# Supplementary note: swaps in an antibody Fv against a DUF5615 domain-containing protein

## The site and the starting design

The target, a DUF5615 domain-containing protein from Gammaproteobacteria, poses a mixed chemical problem. Its binding site sets positively charged side chains beside small greasy patches, with an acidic residue at one edge. A binder must therefore answer charge with charge while still burying nonpolar surface. All the structures and binding outcomes described here were computed by models; none was measured in a laboratory.

Target sequence: MLLIDENLSYKLAARLNNDFQDTVAVARLPSLGEGAPDTAVWEYAKEHGLTLLTKDKDFVDYWKRFGPPPKVIRLEIGNSRLQASEALVRNNKNLIFQFINTPQQGLLFLNGG

On the target, Lys11, Arg15, Arg28 and Arg90 supplied the positive charge, and Asp22 the acidic edge. Ala14, Val24, Leu29, Leu50 and Leu82 offered nonpolar surface.

The binder was an antibody Fv. Its residues are numbered sequentially along each chain, not by an antibody scheme.

Starting design (VH and VL): VH: EVQLVESGGGLVQPGKSLKLSCEASGFTVIFNYMHWVRQAPGRGLESVAYIFPFESKTKYADAVKGRFTVSRDNAKNLLFLQMNILKSEDTAMYYCARDYNSPGYWGQGTMVTVSS VL: DIQMTQSPSSLPASLGDRVTINCQASQDIGDELNWYQQKPGKAPKLLIYYADSLEDGVPSRFSGSGSGRDSSFTISSLESEDIGSYYCQQFDPNSSTFGPGTKLEIK

A model of the two together, with the target as the first chain:
């Protein structure tokens, strides 16, 4: 379902698991792991049909250049704590599911308001 | 709703084989670390084997290496444990578990008894 | 391979007591540690993950702490339904090891 980028805590995958089944973290995948280059993360998400969850604008640039797949969700939160990231994603659960299931959408921005 | 249902346990003689199955619903097996965990009667929990998401990579406890094989059927959302050359010390309740994302979901277990 | 120990192995306690169970790893495991409760005849149930994160639906009287080699699990005020066995588990995709368990009994 979601692929948690390294700029977010890998613990986020576990905390979101009850709402977003099949969520995985880059840091916990053996073919990627810590320090994986953005190109490897992008191609992994594409190959396995995962939606990238990230705070990093570099994947927005990848989306602009290469287009979906994969879909990208950019969290627009500053130096956020794990709880803030979790809350932002969980509070937008229905929007995220609509985004994931809409073939014509490839980029979603979420902010803490 | 996440559910895991094990089957295939029973009474078997030493040296024989048995294949356990685990049917998963409410999630997709290929996206998760899938585990077999056993518990001998009156004993603690022991990790037996697990299979990595998306890959064929597997890990095994030393006591079962070369005898047991974990595998999955992604189309049917099934996990398997092929147990060959069974020994009396393999007698245990066998649980199927998903624990990649730390909310662990466990089945109810299937009992394997190895006795002559 | 990582080895896990737990202390105590058996813990008689009274209702309302604060209960602490310790878990030690043979090497630094960071926070890659879970706590499970197992009632007789039942499958284990996850209580705590990543050393100190409470699983959804688990009562707040349960807590975990620790990092590195040493972790602990606490029940702030023991209730009768807390009877059972408690296991720690190390898992960091490269290995999975359970502690030997702690049997919690009401006096």
């Amino acid at each position: 379902m979601l692929l948690i980028d390294e700029n977010l805590s890998y613990k986020l995958a576990a905390r979101l698991n009850n709402d977003f089944q099949d969520t995985v973290a880059v840091a916990r995948l053996p073919s990627l792991g810590e320090g994986a280059p953005d190109t490897a993360v992008w191609e992994y998400a594409k190959e396995h049909g995962l939606t990238l969850l990230t705070k990093d604008k570099d994947f927005v640039d990848y989306w602009k250049r290469f287009g979906p797949p994969p879909k990208v969700i950019r969290l627009e939160i500053g130096n956020s704590r794990l709880q803030a990231s979790e809350a932002l994603v969980r509070n937008n659960k229905n929007l995220i599911f609509q985004f994931i299931n809409t073939p014509q959408q490839g980029l979603l921005f979420l902010n803490g308001g | 709703e996440v559910q895991l249902v094990e089957s295939g346990g029973g009474l078997v003689q030493p040296g024989k084989s048995l294949k356990l199955s685990c049917e998963a619903s409410g999630f997709t097996v290929i996206f998760n670390y899938m585990h077999w965990v056993r518990q001998a009667p009156g004993r603690g929990l022991e990790s037996v084997a697990y299979i990595f998401p998306f890959e064929s990579k597997t890990k095994y406890a030393d006591a079962v290496k070369g005898r047991f094989t974990v595998s999955r059927d992604n189309a049917k959302n099934l996990l398997f444990l092929q147990m060959n050359i069974l020994k009396s010390e393999d007698t245990a309740m066998y649980y199927c578990a998903r624990d990649y994302n730390s909310p662990g979901y466990w089945g109810q277990g299937t009992m394997v008894t190895v006795s002559s | 391979d990582i080895q896990m120990t737990q202390s105590p192995s058996s813990l008689p306690a009274s209702l309302g007591d604060r209960v602490t169970i310790n878990c030690q790893a043979s090497q630094d495991i960071g926070d890659e540690l879970n706590w499970y409760q197992q009632k007789p005849g039942k499958a284990p149930k996850l209580l705590i993950y990543y050393a100190d994160s409470l699983e959804d639906g688990v009562p707040s009287r349960f807590s975990g702490s620790g990092s590195g080699r040493d972790s602990s699990f606490t029940i702030s005020s023991l209730e009768s339904e807390d009877i059972g066995s408690y296991y720690c588990q190390q898992f960091d995709p490269n290995s999975s090891t359970f502690g030997p368990g702690t049997k919690l009994e009401i006096k």

In the starting model, VH covered the Asp22 edge and the loop around Pro30, with Phe54 packed on Tyr44, His48 and Leu50. VL covered the basic helix: Asp31 formed a salt bridge with Lys11, Glu32 formed one with Arg28, and Tyr49 and Tyr50 lay over Ala14 and its neighbors. This design was the first baseline.

## Arginine in place of VH Ile30, phenylalanine in place of VL Ser53

VH Ile30, in CDR-H1, had no steady target contact. VL Ser53, in CDR-L2, hydrogen-bonded to target Arg15. The paired swap was favored by the calculation, and the design became the new baseline. VH Arg30 now hydrogen-bonded to His48, while VL Phe53 packed on Lys11, Arg15 and Leu82. A plausible reason is that both new side chains were large enough to use surface the old ones left open, though the pair does not show which mattered more.

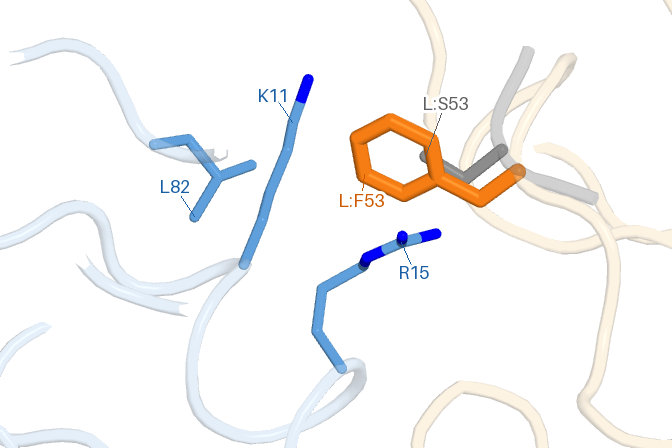
Phenylalanine in place of VL Ser53, with the old side chain in gray, the new one in orange, and target Lys11, Arg15 and Leu82 in blue. The close-ups each come from a single predicted structure, whose polar contacts are dashed; a bond that most other predictions lack is treated as absent in the text.

## Arginine in place of VH Thr28, glutamate in place of VL Tyr49

VH Thr28, in CDR-H1, hydrogen-bonded to Asp22 through both its backbone and its side chain. VL Tyr49, a framework residue, packed on Ala14 and Arg15. Together the swaps were predicted to weaken binding, and the baseline was kept. VH Arg28 did gain a salt bridge with Asp22, but VL Glu49 only grazed Ala14, and neighboring VL Tyr50 and Phe53 lost some of their packing. The added salt bridge evidently did not offset the rest in the model; the pair alone cannot divide the blame.

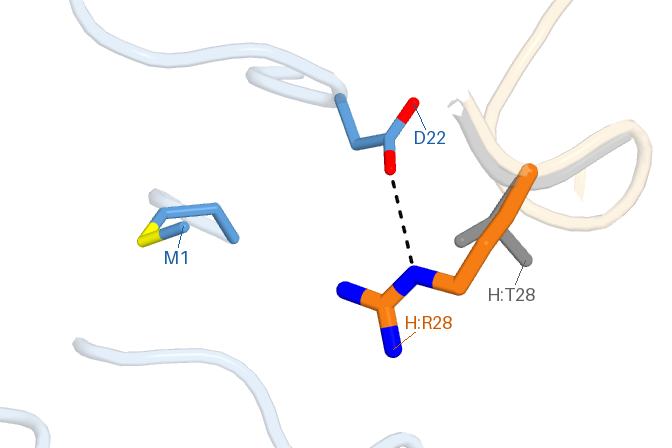
Arginine in place of VH Thr28, shown with target Met1 and Asp22.

## Methionine in place of VL Phe53

VL Phe53 packed on Lys11, Arg15 and Leu82 in the baseline. Replacing it was disfavored by the calculation, so phenylalanine stayed. Methionine still packed on Lys11 and Arg15 but no longer on Leu82. Since this was a lone swap, the result can be tied to the position: the aromatic ring probably covered this mixed surface better than a flexible, unbranched chain.

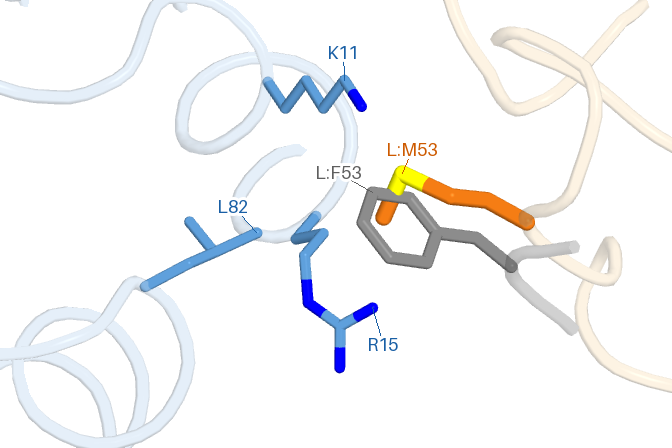
Methionine in place of VL Phe53, shown with target Lys11, Arg15 and Leu82.

## Asparagine in place of VH Ser102, arginine in place of VL Tyr50

VH Ser102, in CDR-H3, made no steady contact. VL Tyr50, in CDR-L2, packed on Tyr10, Lys11 and Ala14. The combination was predicted to be deleterious by a large margin, and the baseline was unchanged. The model could not place this design reliably, so its new contacts cannot be read. One likely contributor is repulsion between VL Arg50 and target Lys11, both positively charged, but the asparagine was not tested separately.

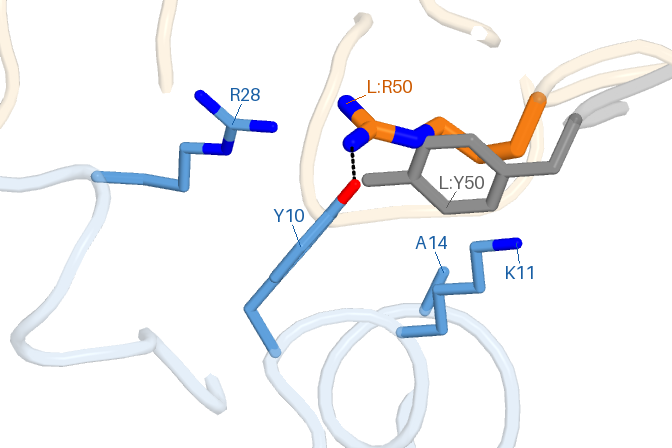
Arginine in place of VL Tyr50, shown with target Tyr10, Lys11, Ala14 and Arg28.

## Aspartate in place of VH Thr28, serine in place of VH Arg98

VH Thr28 held Asp22 through backbone and side-chain hydrogen bonds, and VH Arg98, in CDR-H3, hydrogen-bonded to Gln21. The double swap was predicted to weaken binding severely, and neither change was carried forward. Again the complex was not modelled with enough confidence to describe new contacts. Placing aspartate opposite Asp22 would bring two negative charges together, which may explain part of the loss; removing Arg98 may have added to it.

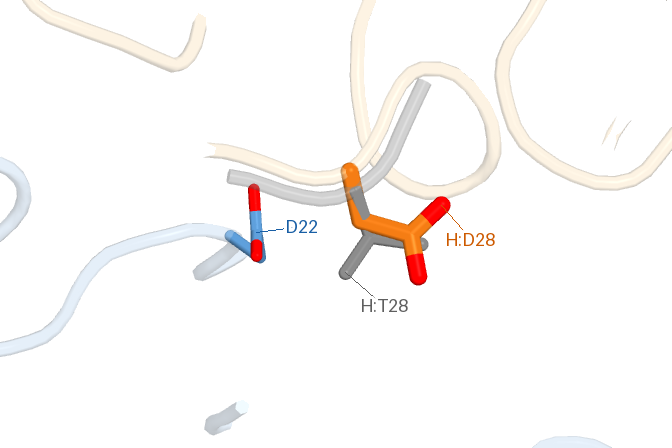
Aspartate in place of VH Thr28, shown with target Asp22.

## Glutamate in place of VL Tyr49

This swap, seen earlier as half of a pair, was now made alone. VL Tyr49 packed on Ala14 and Arg15. The change was predicted to be deleterious, and tyrosine was retained. Glutamate kept only a light touch on Ala14, and VH Glu55 lost a hydrogen bond to the backbone of Ser31. Despite the nearby arginine, a charged group probably suited the nonpolar surface of Ala14 poorly.

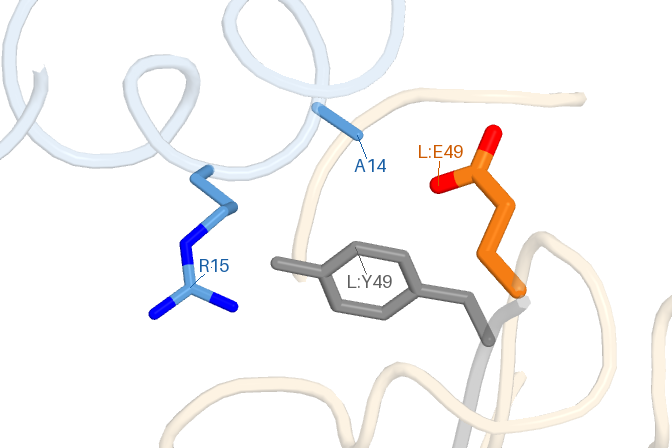
Glutamate in place of VL Tyr49, shown with target Ala14 and Arg15.

## Phenylalanine in place of VH Tyr33

VH Tyr33, in CDR-H1, hydrogen-bonded to the backbone of Arg28. Removing its hydroxyl was predicted to be neutral, and the baseline stood. Phenylalanine made only slight contact with Arg28, and packing shifted a little among VH Pro53, VH Phe54 and VL Tyr50. The inference is that this hydrogen bond added little in the model, perhaps because the polar gain was balanced by the cost of burying the group.

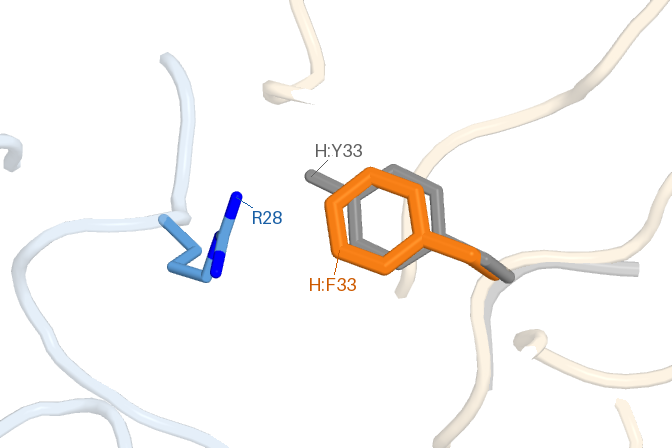
Phenylalanine in place of VH Tyr33, shown with target Arg28.

## Leucine in place of VH Arg30, aspartate in place of VL Tyr50

VH Arg30 hydrogen-bonded to His48, and VL Tyr50 packed on Tyr10, Lys11 and Ala14. The calculation disfavored this pair by a wide margin, leaving the baseline in place. No dependable placement emerged, so the new contacts are unknown. Aspartate is too small to replace the tyrosine ring's packing, a likely cost even with Lys11 close by, but the loss of Arg30 cannot be separated from it.

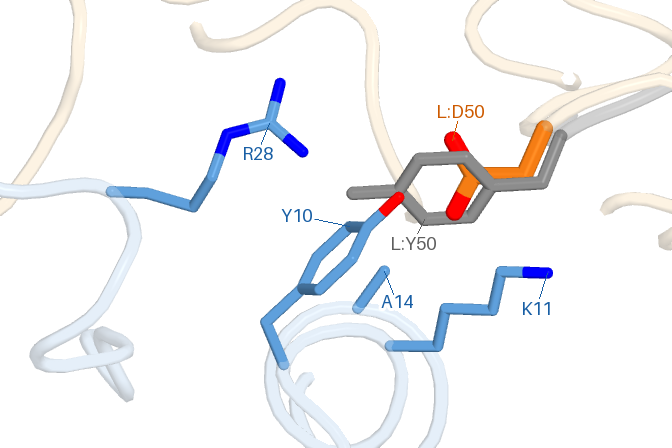
Aspartate in place of VL Tyr50, shown with target Tyr10, Lys11, Ala14 and Arg28.

## Leucine in place of VH Phe54, tryptophan in place of VL Phe91

VH Phe54, in CDR-H2, packed on Val24, Leu29, Tyr44, His48 and Leu50. VL Phe91, in CDR-L3, made only marginal contact with Arg28. The pair was predicted to be neutral and was not adopted. Leucine held on to Val24, Tyr44 and His48 but released Leu29 and Leu50, while tryptophan touched Arg28 no more firmly than before. Leucine's greasy character may have been enough for the core of this pocket.

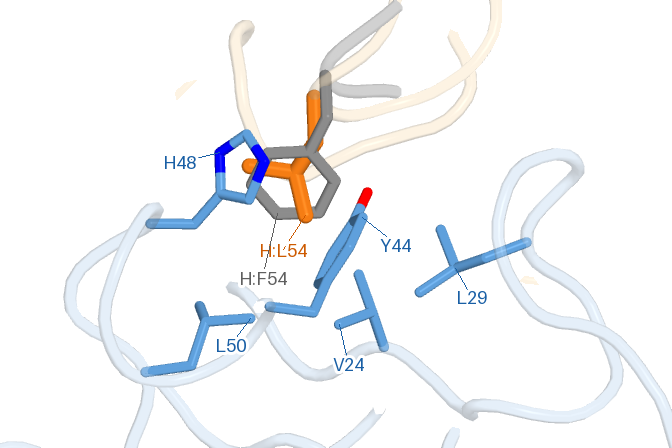
Leucine in place of VH Phe54, shown with target Val24, Leu29, Tyr44, His48 and Leu50.

## Leucine in place of VH Phe54, phenylalanine in place of VH Tyr100, glycine in place of VH Ser102, phenylalanine in place of VL Tyr50

VH Phe54 had the same five packing partners as before. VH Tyr100 and Ser102, both in CDR-H3, had no steady contact, and VL Tyr50 packed on Tyr10, Lys11 and Ala14. The four swaps together were predicted to strengthen binding, and this design became the baseline. VH Leu54 again kept Val24, Tyr44 and His48; VL Phe50 kept Tyr10 and Lys11; VH Gly102 lightly met Ala14 and Asn17; and VH Phe100 remained without a steady partner. VH Glu55 also gained packing on Ser31 and Tyr44. The contacts do not show which swap was responsible.

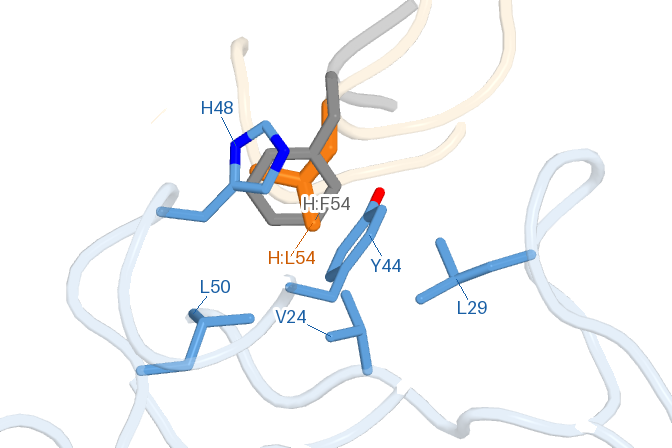
Leucine in place of VH Phe54, made here alongside three other swaps, shown with target Val24, Leu29, Tyr44, His48 and Leu50.

## Serine in place of VH Gly26, leucine in place of VH Phe27, leucine in place of VH Phe31, phenylalanine in place of VL Tyr49

In CDR-H1, VH Gly26 and Phe27 only brushed the Gln21 and Asp22 region, while VH Phe31 packed on Met1, Asp22 and Leu50. VL Tyr49 packed on Ala14 and Arg15 and hydrogen-bonded to Arg15. The set was disfavored by the calculation, and the baseline did not move. VH Ser26 gained a backbone hydrogen bond to Gln21, but VH Leu31 lost Leu50, and VL Phe49 lost its contacts with Arg15. Hydrogen bonds from VH Arg30 and Arg98 disappeared too. Reduced polar and nonpolar contact fits the result, without singling out one swap.

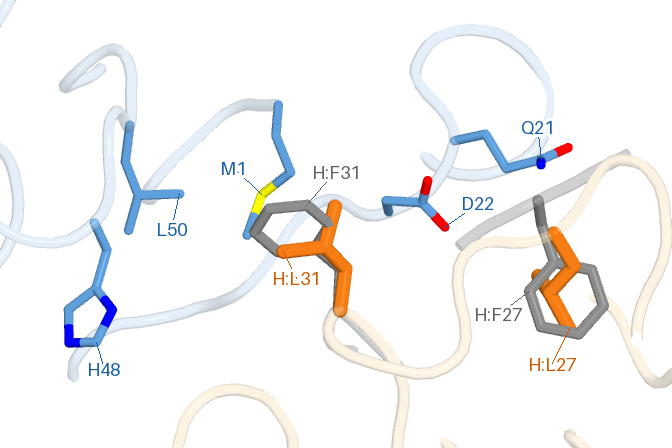
Leucine in place of VH Phe31 and of VH Phe27, shown with target Met1, Gln21, Asp22, His48 and Leu50.

## Methionine in place of VH Phe31

VH Phe31 packed on Met1, Asp22 and Leu50. Changing it alone was predicted to be beneficial, and methionine entered the baseline. It gave up Met1, kept Asp22 and Leu50, and reached Val24; VH Arg30 also hydrogen-bonded to the backbone of His48. A long, flexible, nonpolar side chain probably fitted between these nonpolar residues more easily than a rigid ring.

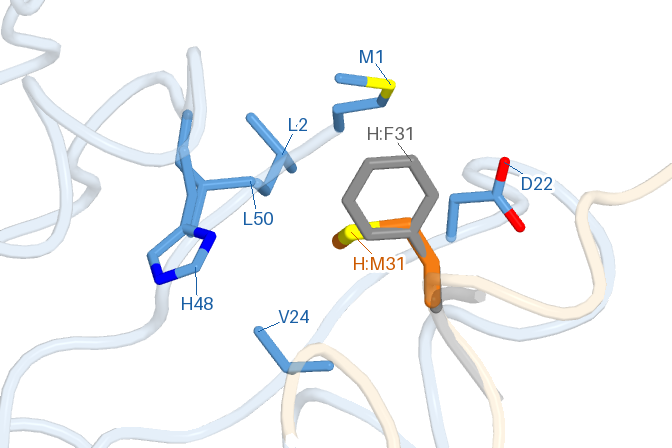
Methionine in place of VH Phe31, shown with target Met1, Leu2, Asp22, Val24, His48 and Leu50.

## Leucine in place of VL Tyr49

VL Tyr49 packed on Ala14 and Arg15. Leucine was predicted to be neutral here, and tyrosine remained in the baseline. The new side chain only skimmed Ala14, and VL Phe53 lost its packing on Lys11 and Leu82. The contacts alone would suggest a loss, so they do not explain the result; leucine's nonpolar nature may have compensated beside Ala14.

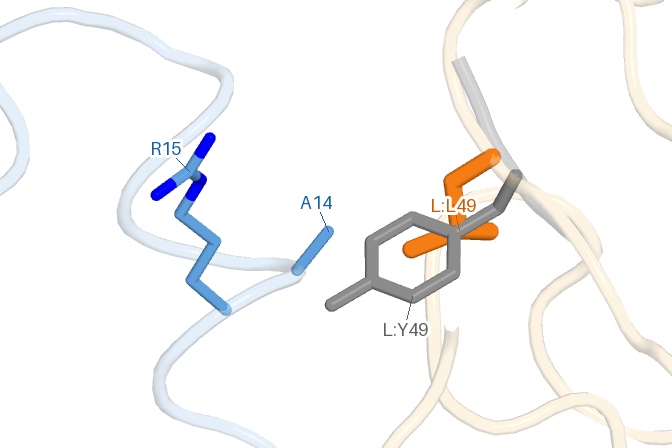
Leucine in place of VL Tyr49, shown with target Ala14 and Arg15.

## Serine in place of VH Thr28, phenylalanine in place of VH Tyr33

VH Thr28 hydrogen-bonded to Asp22 through backbone and side chain and also packed on it. VH Tyr33 hydrogen-bonded to the backbone of Arg28. The calculation found the pair neutral, and the baseline was kept. Serine preserved only the backbone hydrogen bond to Asp22, while phenylalanine packed on Arg28. The surviving backbone bond, together with the new packing, may have made up for what was lost.

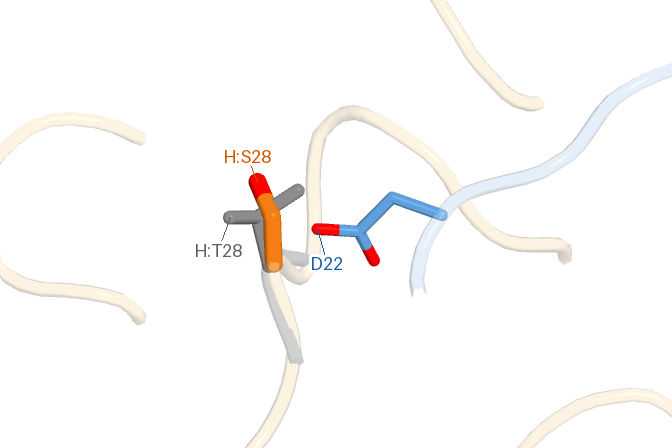
Serine in place of VH Thr28, shown with target Asp22.

## Methionine in place of VH Tyr33, tryptophan in place of VH Tyr105

VH Tyr33 hydrogen-bonded to the backbone of Arg28, and VH Tyr105, in CDR-H3, hydrogen-bonded to Asn18. This pair, too, was predicted to be neutral, and both tyrosines stayed. Neither new side chain made a steady contact, though VH Met31 gained packing on Met1. The two hydrogen bonds seem to have carried little weight in the model.

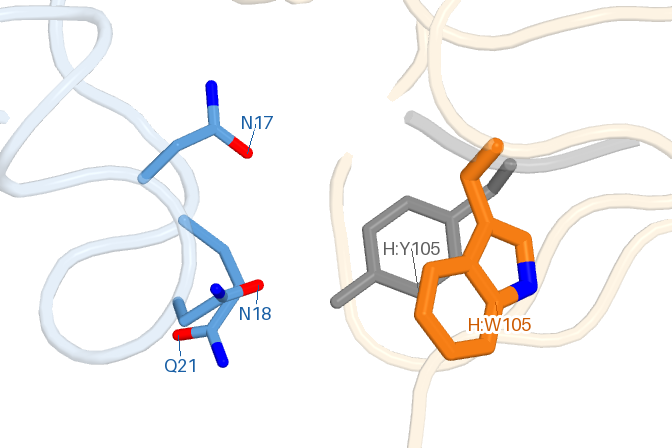
Tryptophan in place of VH Tyr105, shown with target Asn17, Asn18 and Gln21.

## Threonine in place of VH Phe100, isoleucine in place of VL Asp31, aspartate in place of VL Tyr49, tryptophan in place of VL Phe53

VH Phe100 now packed on Ala14, and VL Asp31, in CDR-L1, formed a salt bridge with Lys11. VL Tyr49 packed on Ala14 and Arg15, and VL Phe53 on Lys11, Arg15 and Leu82. The group was predicted to weaken binding, and none of it was adopted. VH Thr100 and VL Asp49 had no steady contact, and VL Ile31 merely packed on Lys11. VL Trp53 kept all three partners. Loss of the charge pairing with Lys11 is one likely cause among several.

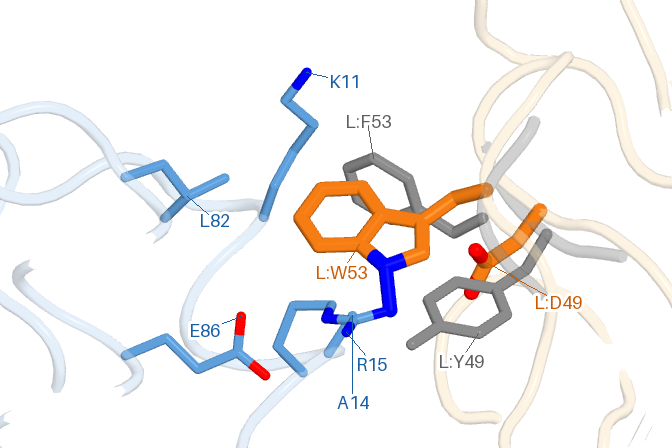
Tryptophan in place of VL Phe53 and aspartate in place of VL Tyr49, shown with target Lys11, Ala14, Arg15, Leu82 and Glu86.

## Lysine in place of VH Pro53, aspartate in place of VH Glu55, aspartate in place of VH Asn101, glutamate in place of VL Pro93

In CDR-H2, VH Pro53 packed on Val24, and VH Glu55 packed on Pro30, Ser31 and Tyr44 while hydrogen-bonding to Ser31 and Tyr44. VH Asn101 hydrogen-bonded to Arg28, and VL Pro93 packed on it. Together these swaps were predicted to be strongly deleterious, and the baseline was retained. VH Lys53 still packed on Val24, but VH Asp55 kept only Pro30, VH Asp101 barely met Arg28, and VL Glu93 had no steady contact. Aspartate's shorter side chain probably could not span what glutamate had, although the other swaps may have contributed.

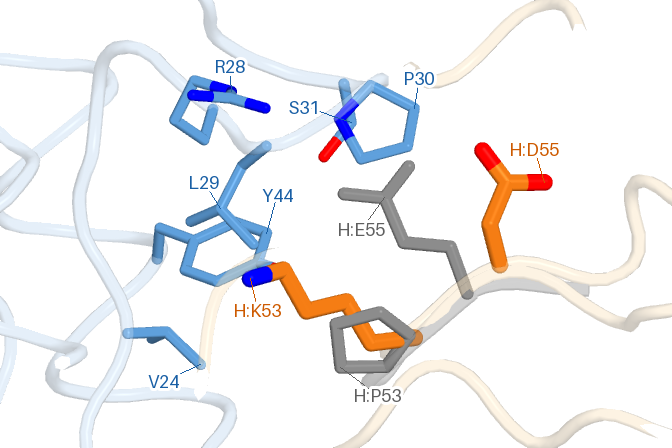
Aspartate in place of VH Glu55 and lysine in place of VH Pro53, shown with target Val24, Arg28, Leu29, Pro30, Ser31 and Tyr44.

## The best design overall

The best design was the one that took methionine at VH 31. It also carried VH Arg30, Leu54, Phe100 and Gly102, and VL Phe50 and Phe53. The calculation favored it over the starting design by a large margin.

Final design (VH and VL): VH: EVQLVESGGGLVQPGKSLKLSCEASGFTVRMNYMHWVRQAPGRGLESVAYIFPLESKTKYADAVKGRFTVSRDNAKNLLFLQMNILKSEDTAMYYCARDFNGPGYWGQGTMVTVSS VL: DIQMTQSPSSLPASLGDRVTINCQASQDIGDELNWYQQKPGKAPKLLIYFADFLEDGVPSRFSGSGSGRDSSFTISSLESEDIGSYYCQQFDPNSSTFGPGTKLEIK

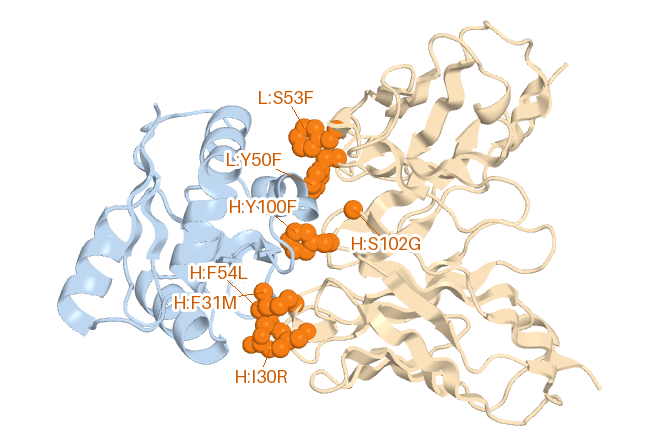
The whole final complex, with the target in pale blue, the binder in pale orange, and side chains that differ from the start as orange spheres.

## What this target wants from a binder

Over the basic helix, the predictions favored aromatic side chains in VL. Phenylalanine at VL 53 outranked methionine in a direct comparison. At VL 50, phenylalanine belonged to a favored group, while arginine and aspartate appeared only in strongly disfavored pairs. At VL 49, tyrosine or leucine was preferable to glutamate. VL Asp31 and Glu32 paired with Lys11 and Arg28, and are sensible to keep, although Glu32 was never varied and Asp31 was changed only within a group.

Around Asp22 and the neighboring nonpolar patch, the predictions favored methionine at VH 31, the clearest single gain. A small hydroxyl residue at VH 28 was compatible with good predictions, whereas aspartate there carries a risk of repulsion. Arginine at VH 30 and leucine at VH 54 are supported, but only by combined swaps. VH Glu55 bridged Ser31 and Tyr44, and shortening it looks unwise, again with the doubt that comes from a group result. VH 33 tolerated the loss of its hydrogen bond, which leaves room for variation there.

In short, the predictions favor acidic groups where they meet Lys11 and Arg28, rings over the helix, and flexible nonpolar chains near Val24 and Leu50. They advise against putting charge on the nonpolar surface by Ala14, or like charges face to face.